A leucine on a short helix sits at the heart of this site on phosphoribosyl-AMP cyclohydrolase from the Terrabacteria group, flanked by loops bearing both nonpolar and charged side chains. A 77-residue minibinder meets this surface mainly with its second and third helices.

Target sequence: MAGCTNPQSTPTVQSASCENPVTENDVLAAQESWGKAIVAIGKAENPQAEAQSTLDRLYGYDLGTVLFKPTLASDDPFRGTEKEALSYFVGGSISEDEGFALAPFNNVRFENEGIITQCNTAISMGEYFFTKTDGSEIKVEYTFGYVRDENGDLKINLHHSSLPYQANKGDQ

Starting binder: GIKLDEELEELLEELPENLQAIVRFQMWIFSEPAWEEFFEYMRKYILPMVDDEEDKEKLRRFLDAAEEEFERRARER

Backbone model:
């Protein structure tokens, strides 16, 4: 009986061997940083430079593979290189890219469905809401995956984003 | 969203595909009462990003024509 063996309060072996496991608060802080970065890009005097800085700081293209399927991409739905992600945020190199961050948006807020942490990685899924210049919001469904780098910073290595399913969504 | 009449849609369609995508996204984002902010943003941030001079001039022409139309709508309201 020692009920302490059954409730599985111990982390997995991978978590137990980890010196600095990712916490839920680490994910929340990363989300806030991302939202502020999106707002900053659309208000920067040089949006391309701001977006490049954002990708360097928040995305793990320098660590390895980043899986990116953003909402507003159809002919080529993926932005698997940093250059392609730059095009998604500010337009330019991929002709269908609308410059998502060049709305501009005034705010981004998150409503998380769930966060999974395991040692130096995390996955978060939920909704984020982009506030337009008139104060109304666009609801989008997201998944972020994260890996902690050598400095302890969370870097995005998975980003999937889509509009909610609906037959006749209108502009809000 | 910012809404265009048929003549303005035709001018927009003269732009290269990537510029059309950017402009249409901006029109979807901005509400019609905020049309002055839309034109200010386009001229300050988007127009300077266009490297090709012919494409920049096409975008400028579109913005001039569209802004004139929205000024006219504002006078009628």
């Amino acid at each position: 009986m020692a009920g302490c063996t059954n409730p599985q309060s111990t982390p997995t072996v991978q978590s137990a061997s980890c010196e600095n496991p990712v916490t839920e608060n680490d994910v929340l802080a990363a989300q806030e940083s991302w939202g502020k970065a999106i707002v900053a890009i659309g208000k920067a005097e040089n949006p391309q430079a701001e977006a490049q800085s954002t990708l360097d700081r928040l995305y793990g293209y320098d660590l390895g593979t980043v899986l990116f399927k953003p909402t507003l991409a159809s002919d080529d739905p993926f932005r698997g290189t940093e250059k392609e992600a730059l095009s998604y945020f500010v337009g330019g190199s991929i002709s269908e890219d609308e410059g998502f961050a060049l709305a501009p948006f005034n705010n981004v807020r998150f409503e998380n469905e769930g966060i999974i942490t395991q040692c130096n990685t995390a996955i978060s899924m939920g909704e984020y809401f982009f506030t337009k210049t008139d104060g109304s919001e666009i609801k989008v469904e997201y998944t972020f995956g994260y890996v902690r780098d050598e400095n302890g910073d969370l870097k995005i290595n998975l980003h999937h984003s889509s509009l909610p399913y609906q037959a006749n969504k209108g502009d809000q | 969203g910012i809404k265009l009449d048929e003549e303005l849609e035709e001018l927009l369609e003269e732009l290269p595909e990537n510029l059309q995508a950017i402009v249409r996204f901006q029109m979807w984002i901005f509400s019609e009462p905020a049309w002055e902010e839309f034109f200010e943003y386009m001229r300050k941030y988007i127009l300077p990003m266009v490297d090709d001079e012919e494409d920049k001039e096409k975008l400028r022409r579109f913005l001039d024509a569209a802004e004139e139309e929205f000024e006219r709508r504002a006078r009628e309201r």

Every structure and effect on binding here is a computed estimate, plausible perhaps, but not measured. Each mutant is made from, and compared with, the best design so far, called the working design.

Binder Glu17, in helix 2, only grazes target Ser95. Is p.Glu17Leu predicted to improve on the working design? No, it is a large step backward. The mutant has no reliable modelled pose, a loss that so faint a contact does not explain.

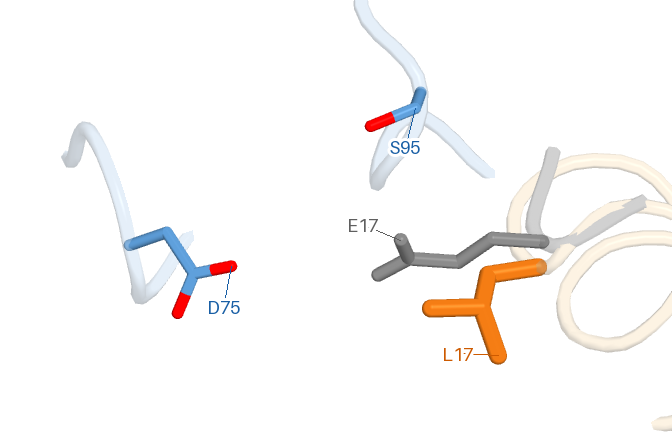
The p.Glu17Leu swap is overlaid on the earlier pose, with the old side chain gray, the new one orange, and target Asp75 and Ser95 blue. Only one of the repeated predictions is pictured each time, with dashes for its possible hydrogen bonds; the description keeps to bonds found in a majority of the models.

Binder Gln26, in helix 2, lies against target Leu102 and Ala103 and hydrogen-bonds to the Leu102 backbone, while binder Phe30, in the following loop, touches target Pro104 and Thr133. Does p.Gln26Val/p.Phe30Val reduce predicted binding? Yes, sharply, leaving no convincing complex. Short, nonpolar valines probably replace neither the bond nor the ring's broad surface, though the two effects cannot be separated.

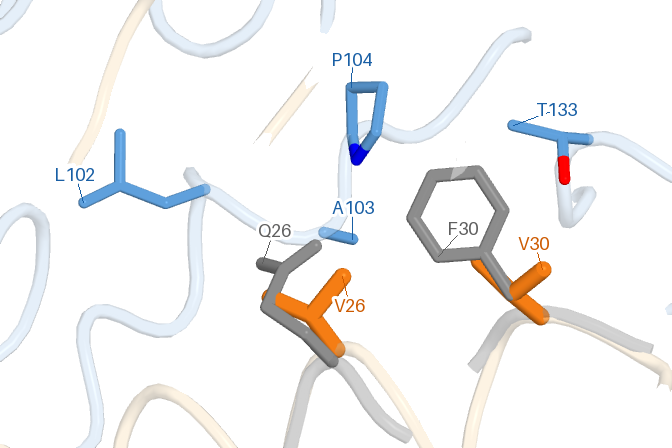
Both swaps of p.Gln26Val/p.Phe30Val appear on the earlier pose beside target Leu102, Ala103, Pro104 and Thr133.

Binder Ile29, in helix 2, nestles against target Ala103, Phe105 and Lys132. Binder Tyr41, in helix 3, bonds to the backbone of target Gly42 and touches Leu102 and Pro104. Does p.Ile29Lys/p.Tyr41Leu bring stronger modelled binding? No, it weakens greatly, and the binder's placement becomes uncertain. A charge in a largely nonpolar patch, the loss of tyrosine's hydrogen bond, or both may be responsible.

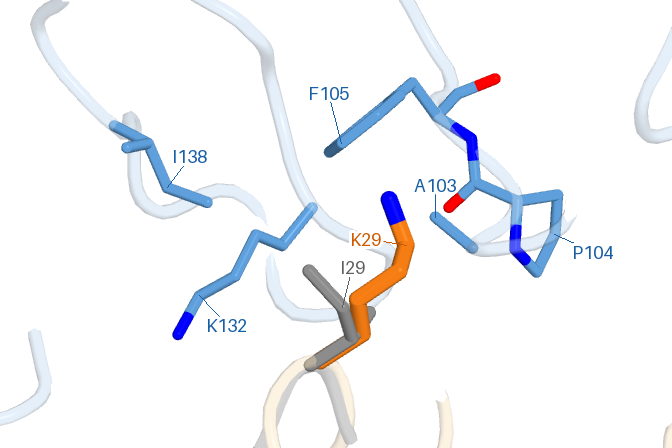
The p.Ile29Lys swap is set on the earlier pose near target Ala103, Phe105 and Lys132.

Binder Phe25, in helix 2, sits among target Leu72, Glu98, Phe100 and Ala103. Should p.Phe25Trp be considered a predicted gain-of-binding mutant? Yes, it gains, and becomes the working design. Trp25 trades target Ala103 for Phe105, keeps the other neighbors, and hydrogen-bonds to the backbone of Gly99 and Phe100. Binder Tyr41 and Met49 also pick up target Ala103 and Gln48, respectively. Tryptophan likely helps by combining aromatic packing with a ring NH that phenylalanine lacks.

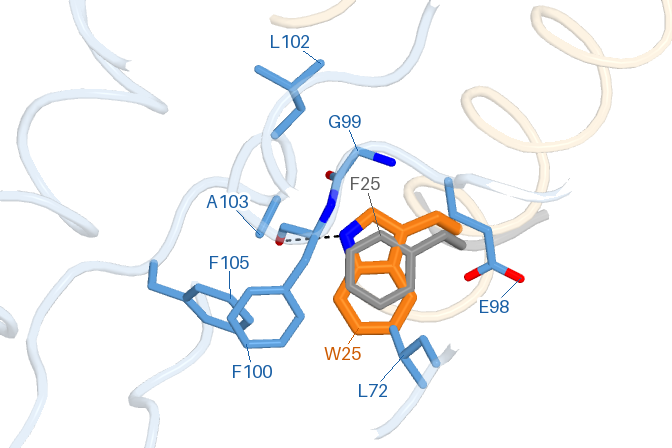
The p.Phe25Trp swap is shown among target Leu72, Glu98, Gly99, Phe100 and Phe105.

Binder Asn18, early in helix 2, rests on target Ser95. Does p.Asn18Asp lose or gain predicted affinity? It loses a great deal, and no dependable pose emerges. Since the shape hardly changes, charge is the likely cause: the target loop continues with Glu96, Asp97 and Glu98, which could repel another acid.

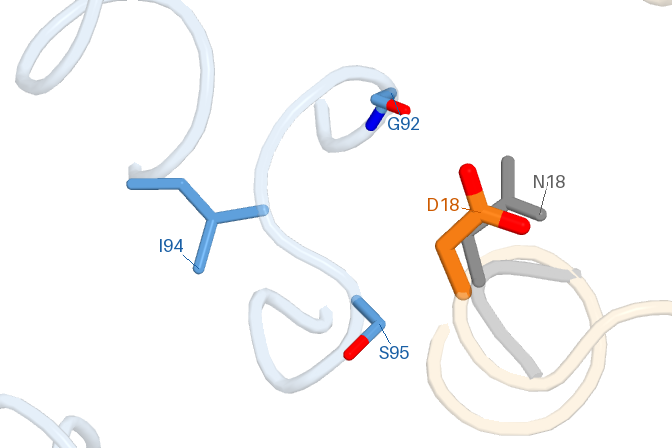
The p.Asn18Asp swap is overlaid on the earlier pose by target Gly92, Ile94 and Ser95.

Binder Trp25 now touches target Leu72, Glu98, Phe100 and Phe105 while bonding to the target backbone. Does p.Trp25Pro weaken computed binding? Yes, severely, with no credible docking left. Proline removes both the aromatic ring and its hydrogen-bond donor, and it probably distorts helix 2 as well.

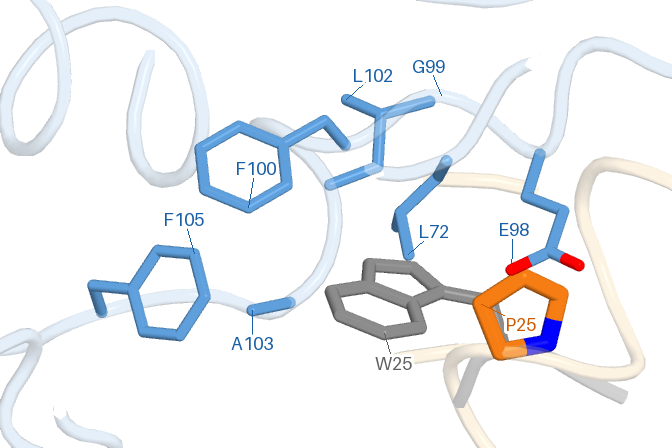
The p.Trp25Pro swap is placed on the earlier pose among target Leu72, Glu98, Phe100 and Phe105.

Binder Tyr41 bonds to target Gly42 and lies along Leu102, Ala103 and Pro104, whereas binder Asp51, in a loop, has no lasting partner on the target. Is p.Tyr41His/p.Asp51Glu predicted to be an improvement? Yes, and both swaps are carried forward. His41 bonds to the backbone of target Leu102 and touches Pro104, while binder Glu51 merely brushes target Gln48. Binder Ile22 gains contact with target Leu102, and binder Gln26 shifts its bond from target Leu102 to Ala103. The contacts point toward histidine, but this pair alone cannot assign the credit.

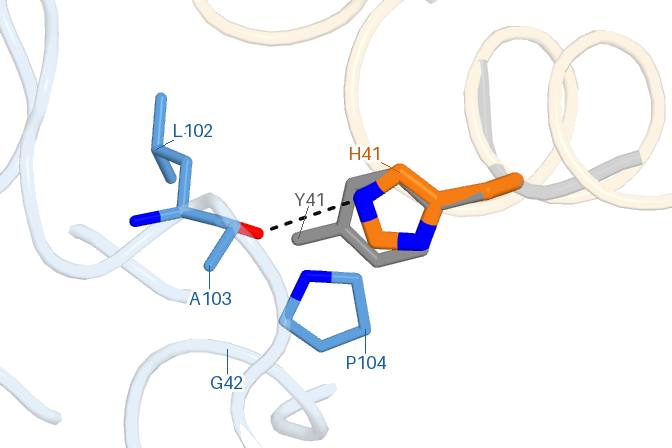
The p.Tyr41His swap is shown with target Gly42, Leu102, Ala103 and Pro104.

In helix 2, binder Ile22 leans on target Leu102, and binder Ile29 on target Ala103, Phe105 and Lys132. Does p.Ile22Arg/p.Ile29His reduce expected binding? Yes, drastically, and the complex can no longer be modelled with confidence. Both swaps put polar groups where hydrocarbon met the target, so either could spoil the fit.

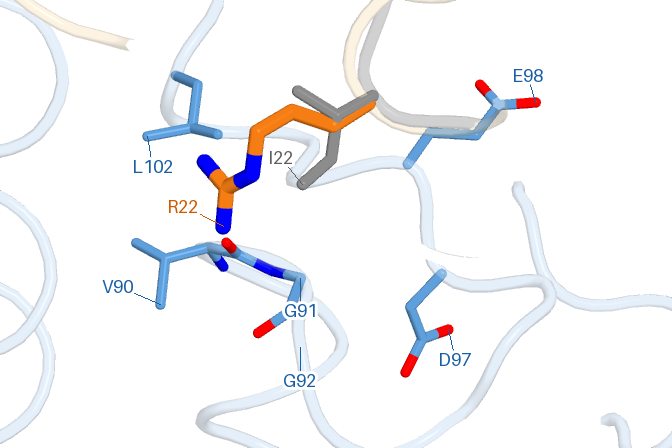
The p.Ile22Arg swap appears on the earlier pose near target Val90, Asp97, Glu98 and Leu102.

Binder His41 holds the backbone of target Leu102 and rests against Pro104. Does p.His41Phe bring stronger predicted binding? No, it becomes far weaker, with no trustworthy pose. Phenylalanine offers a ring but no hydrogen-bonding group, which suggests that the polar atoms of histidine and tyrosine matter here.

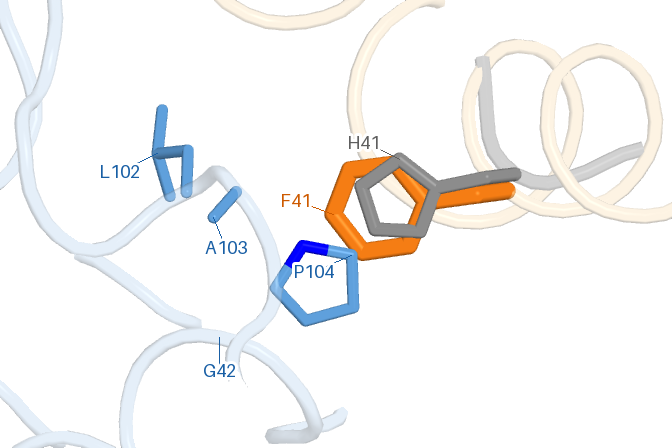
The p.His41Phe swap is drawn beside target Gly42, Leu102, Ala103 and Pro104.

Consider an acid in place of the same histidine, next to target Leu102 and Pro104. Should p.His41Glu count as a computed gain of binding? No, it loses heavily and finds no settled position. Polarity alone seems insufficient, perhaps because glutamate has no ring and cannot donate a hydrogen bond to a backbone carbonyl.

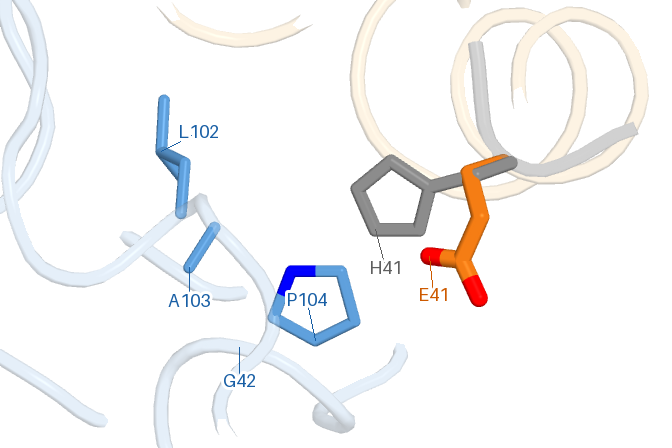
The p.His41Glu swap is overlaid on the earlier pose with target Gly42, Leu102 and Pro104.

Binder Ala21, in helix 2, touches target Glu98. Does p.Ala21Arg lose or gain modelled affinity? It loses affinity, although a bound pose remains. Arg21 reaches target Glu96 as well as Glu98, and binder Asn18, Trp28 and Tyr45 add contacts. However, binder Ile22, Ile29 and Tyr45 let go of target Leu102, Lys132 and Lys43, respectively. The long side chain may shift the binder enough to outweigh any attraction to the acidic loop.

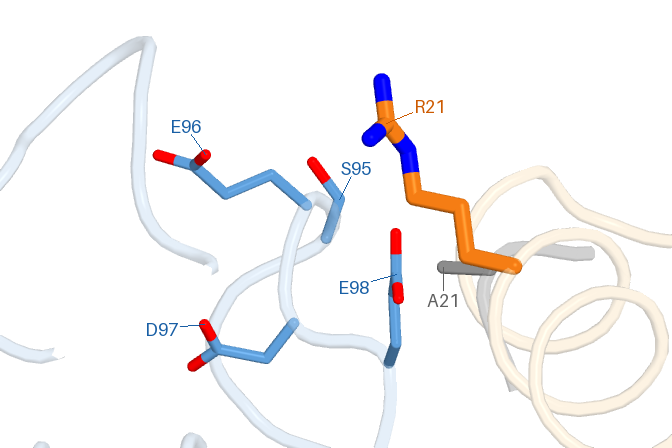
The p.Ala21Arg swap is shown facing target Ser95, Glu96, Asp97 and Glu98.

Binder Ile29 still contacts target Ala103, Phe105 and Lys132, and binder Glu51 skims target Gln48. Does p.Ile29Glu/p.Glu51Lys weaken predicted binding? Yes, by a wide margin, leaving no reliable arrangement. Burying a charge at position 29 is the likelier cause, though the accompanying swap leaves that unproven.

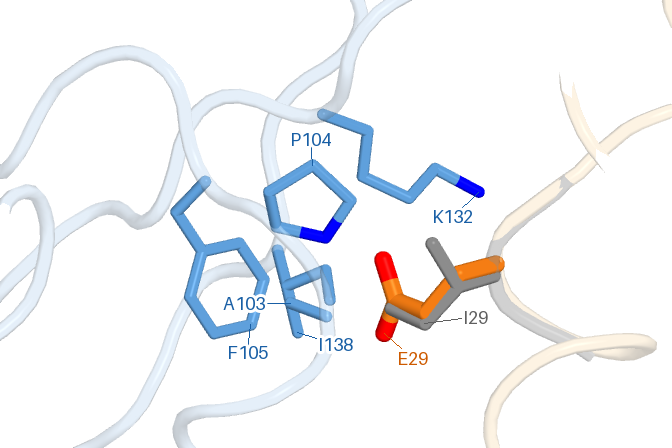
The p.Ile29Glu swap is set on the earlier pose among target Ala103, Phe105 and Lys132.

Binder Tyr45, in helix 3, lies against target Lys43 and Ala44. Is p.Tyr45Arg predicted to improve on the working design? Yes, it is an improvement, and it is kept. Arg45 hydrogen-bonds to the backbone of both residues and touches target Ala44 and Glu45, while binder His41 adds a bond to the backbone of target Ala103. Arginine's reach and donor groups probably suit the carbonyls exposed where a target helix ends.

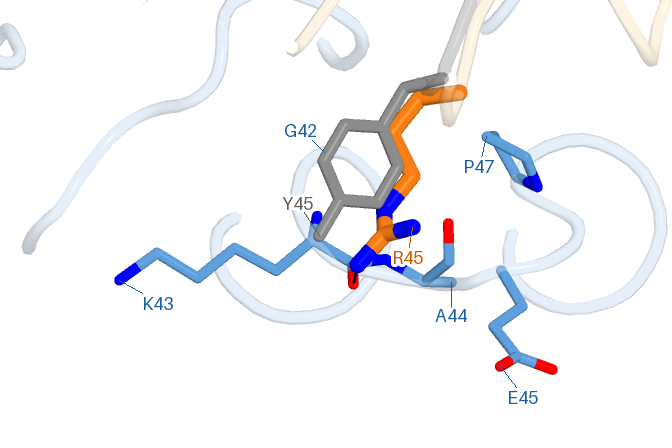
The p.Tyr45Arg swap is drawn with target Lys43, Ala44 and Glu45.

Binder Ile22 now rests against target Glu98. Does p.Ile22His reduce computed binding? Yes, greatly, and no clear pose survives. Together with the earlier arginine mutant, this single swap suggests that the position needs aliphatic packing despite its acidic neighbor.

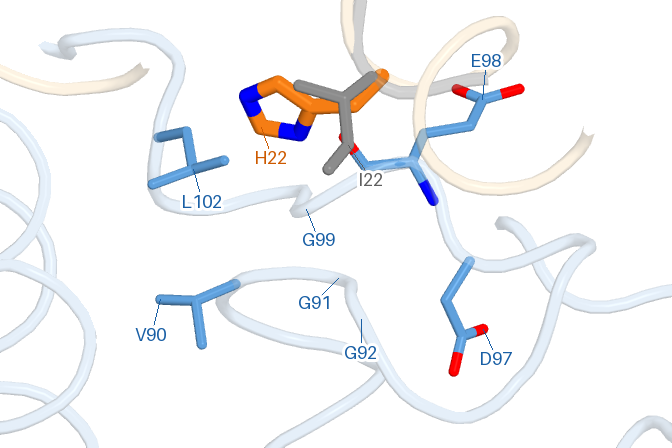
The p.Ile22His swap appears on the earlier pose beside target Val90, Glu98 and Leu102.

Binder His41 now bonds to the backbone of target Leu102 and Ala103 and touches Pro104. Does restoring tyrosine, p.His41Tyr, bring stronger expected binding? No, it weakens. Tyr41 bonds to target Gly42 again and packs more broadly, while binder Gln26 moves its bond from target Ala103 back to Leu102. Because binder Glu51 stays in place, this comparison isolates an advantage for histidine, whose smaller ring may align better with the target backbone.

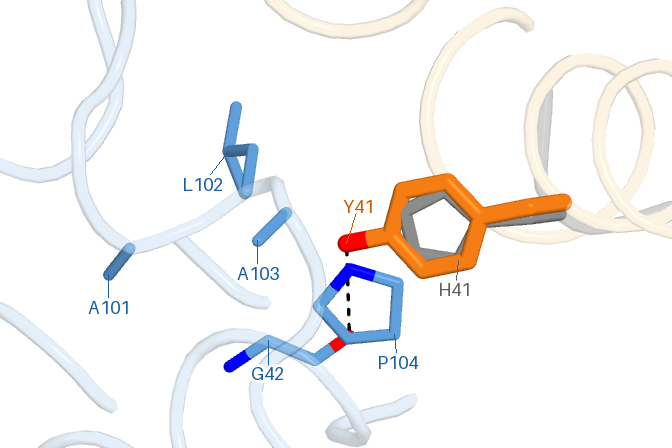
The p.His41Tyr swap is shown near target Gly42, Leu102, Ala103 and Pro104.

Binder Ala21 still meets target Glu98 with its methyl group. Should p.Ala21Val be considered a predicted gain-of-binding mutant? No, it is about neutral, so alanine stays. Val21 keeps the same contact, and binder Asn18 regains target Ser95. There seems to be room for a little more bulk, but no reward for it.

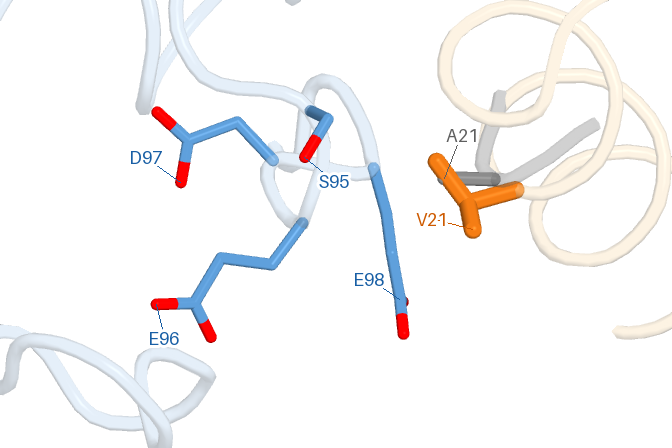
The p.Ala21Val swap is drawn against target Ser95, Glu96, Asp97 and Glu98.

The best design overall carries p.Phe25Trp/p.Tyr41His/p.Tyr45Arg/p.Asp51Glu. It is predicted to bind far better than the start, with a confidently modelled interface.

Final binder: GIKLDEELEELLEELPENLQAIVRWQMWIFSEPAWEEFFEHMRKRILPMVEDEEDKEKLRRFLDAAEEEFERRARER

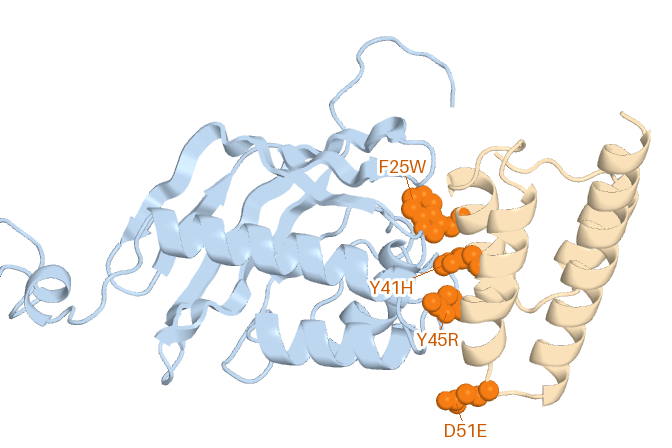
The whole final complex shows the target in pale blue and the binder in pale orange, with side chains that differ from the start as orange spheres.

For this target, the predictions favor side chains that pack while hydrogen-bonding to exposed backbone. On the binder, that means tryptophan at 25 for target Gly99 and Phe100, histidine at 41 for target Leu102 and Ala103, and arginine at 45 for target Lys43 and Ala44. Around these, they favor isoleucine at binder position 22 and a small residue at 21. Binder Gln26, Ile29 and Phe30 look worth keeping, though the evidence comes only from paired swaps. Binder Trp28, Ile46 and Met49 supply further nonpolar contacts whose importance is untested.

The predictions argue against an acid at binder position 18, arginine at 21, polar or charged replacements at 22 and probably 29, proline at 25, and phenylalanine or glutamate at 41. They also disfavor leucine at 17, a reminder that a position can matter even when it scarcely reaches the target.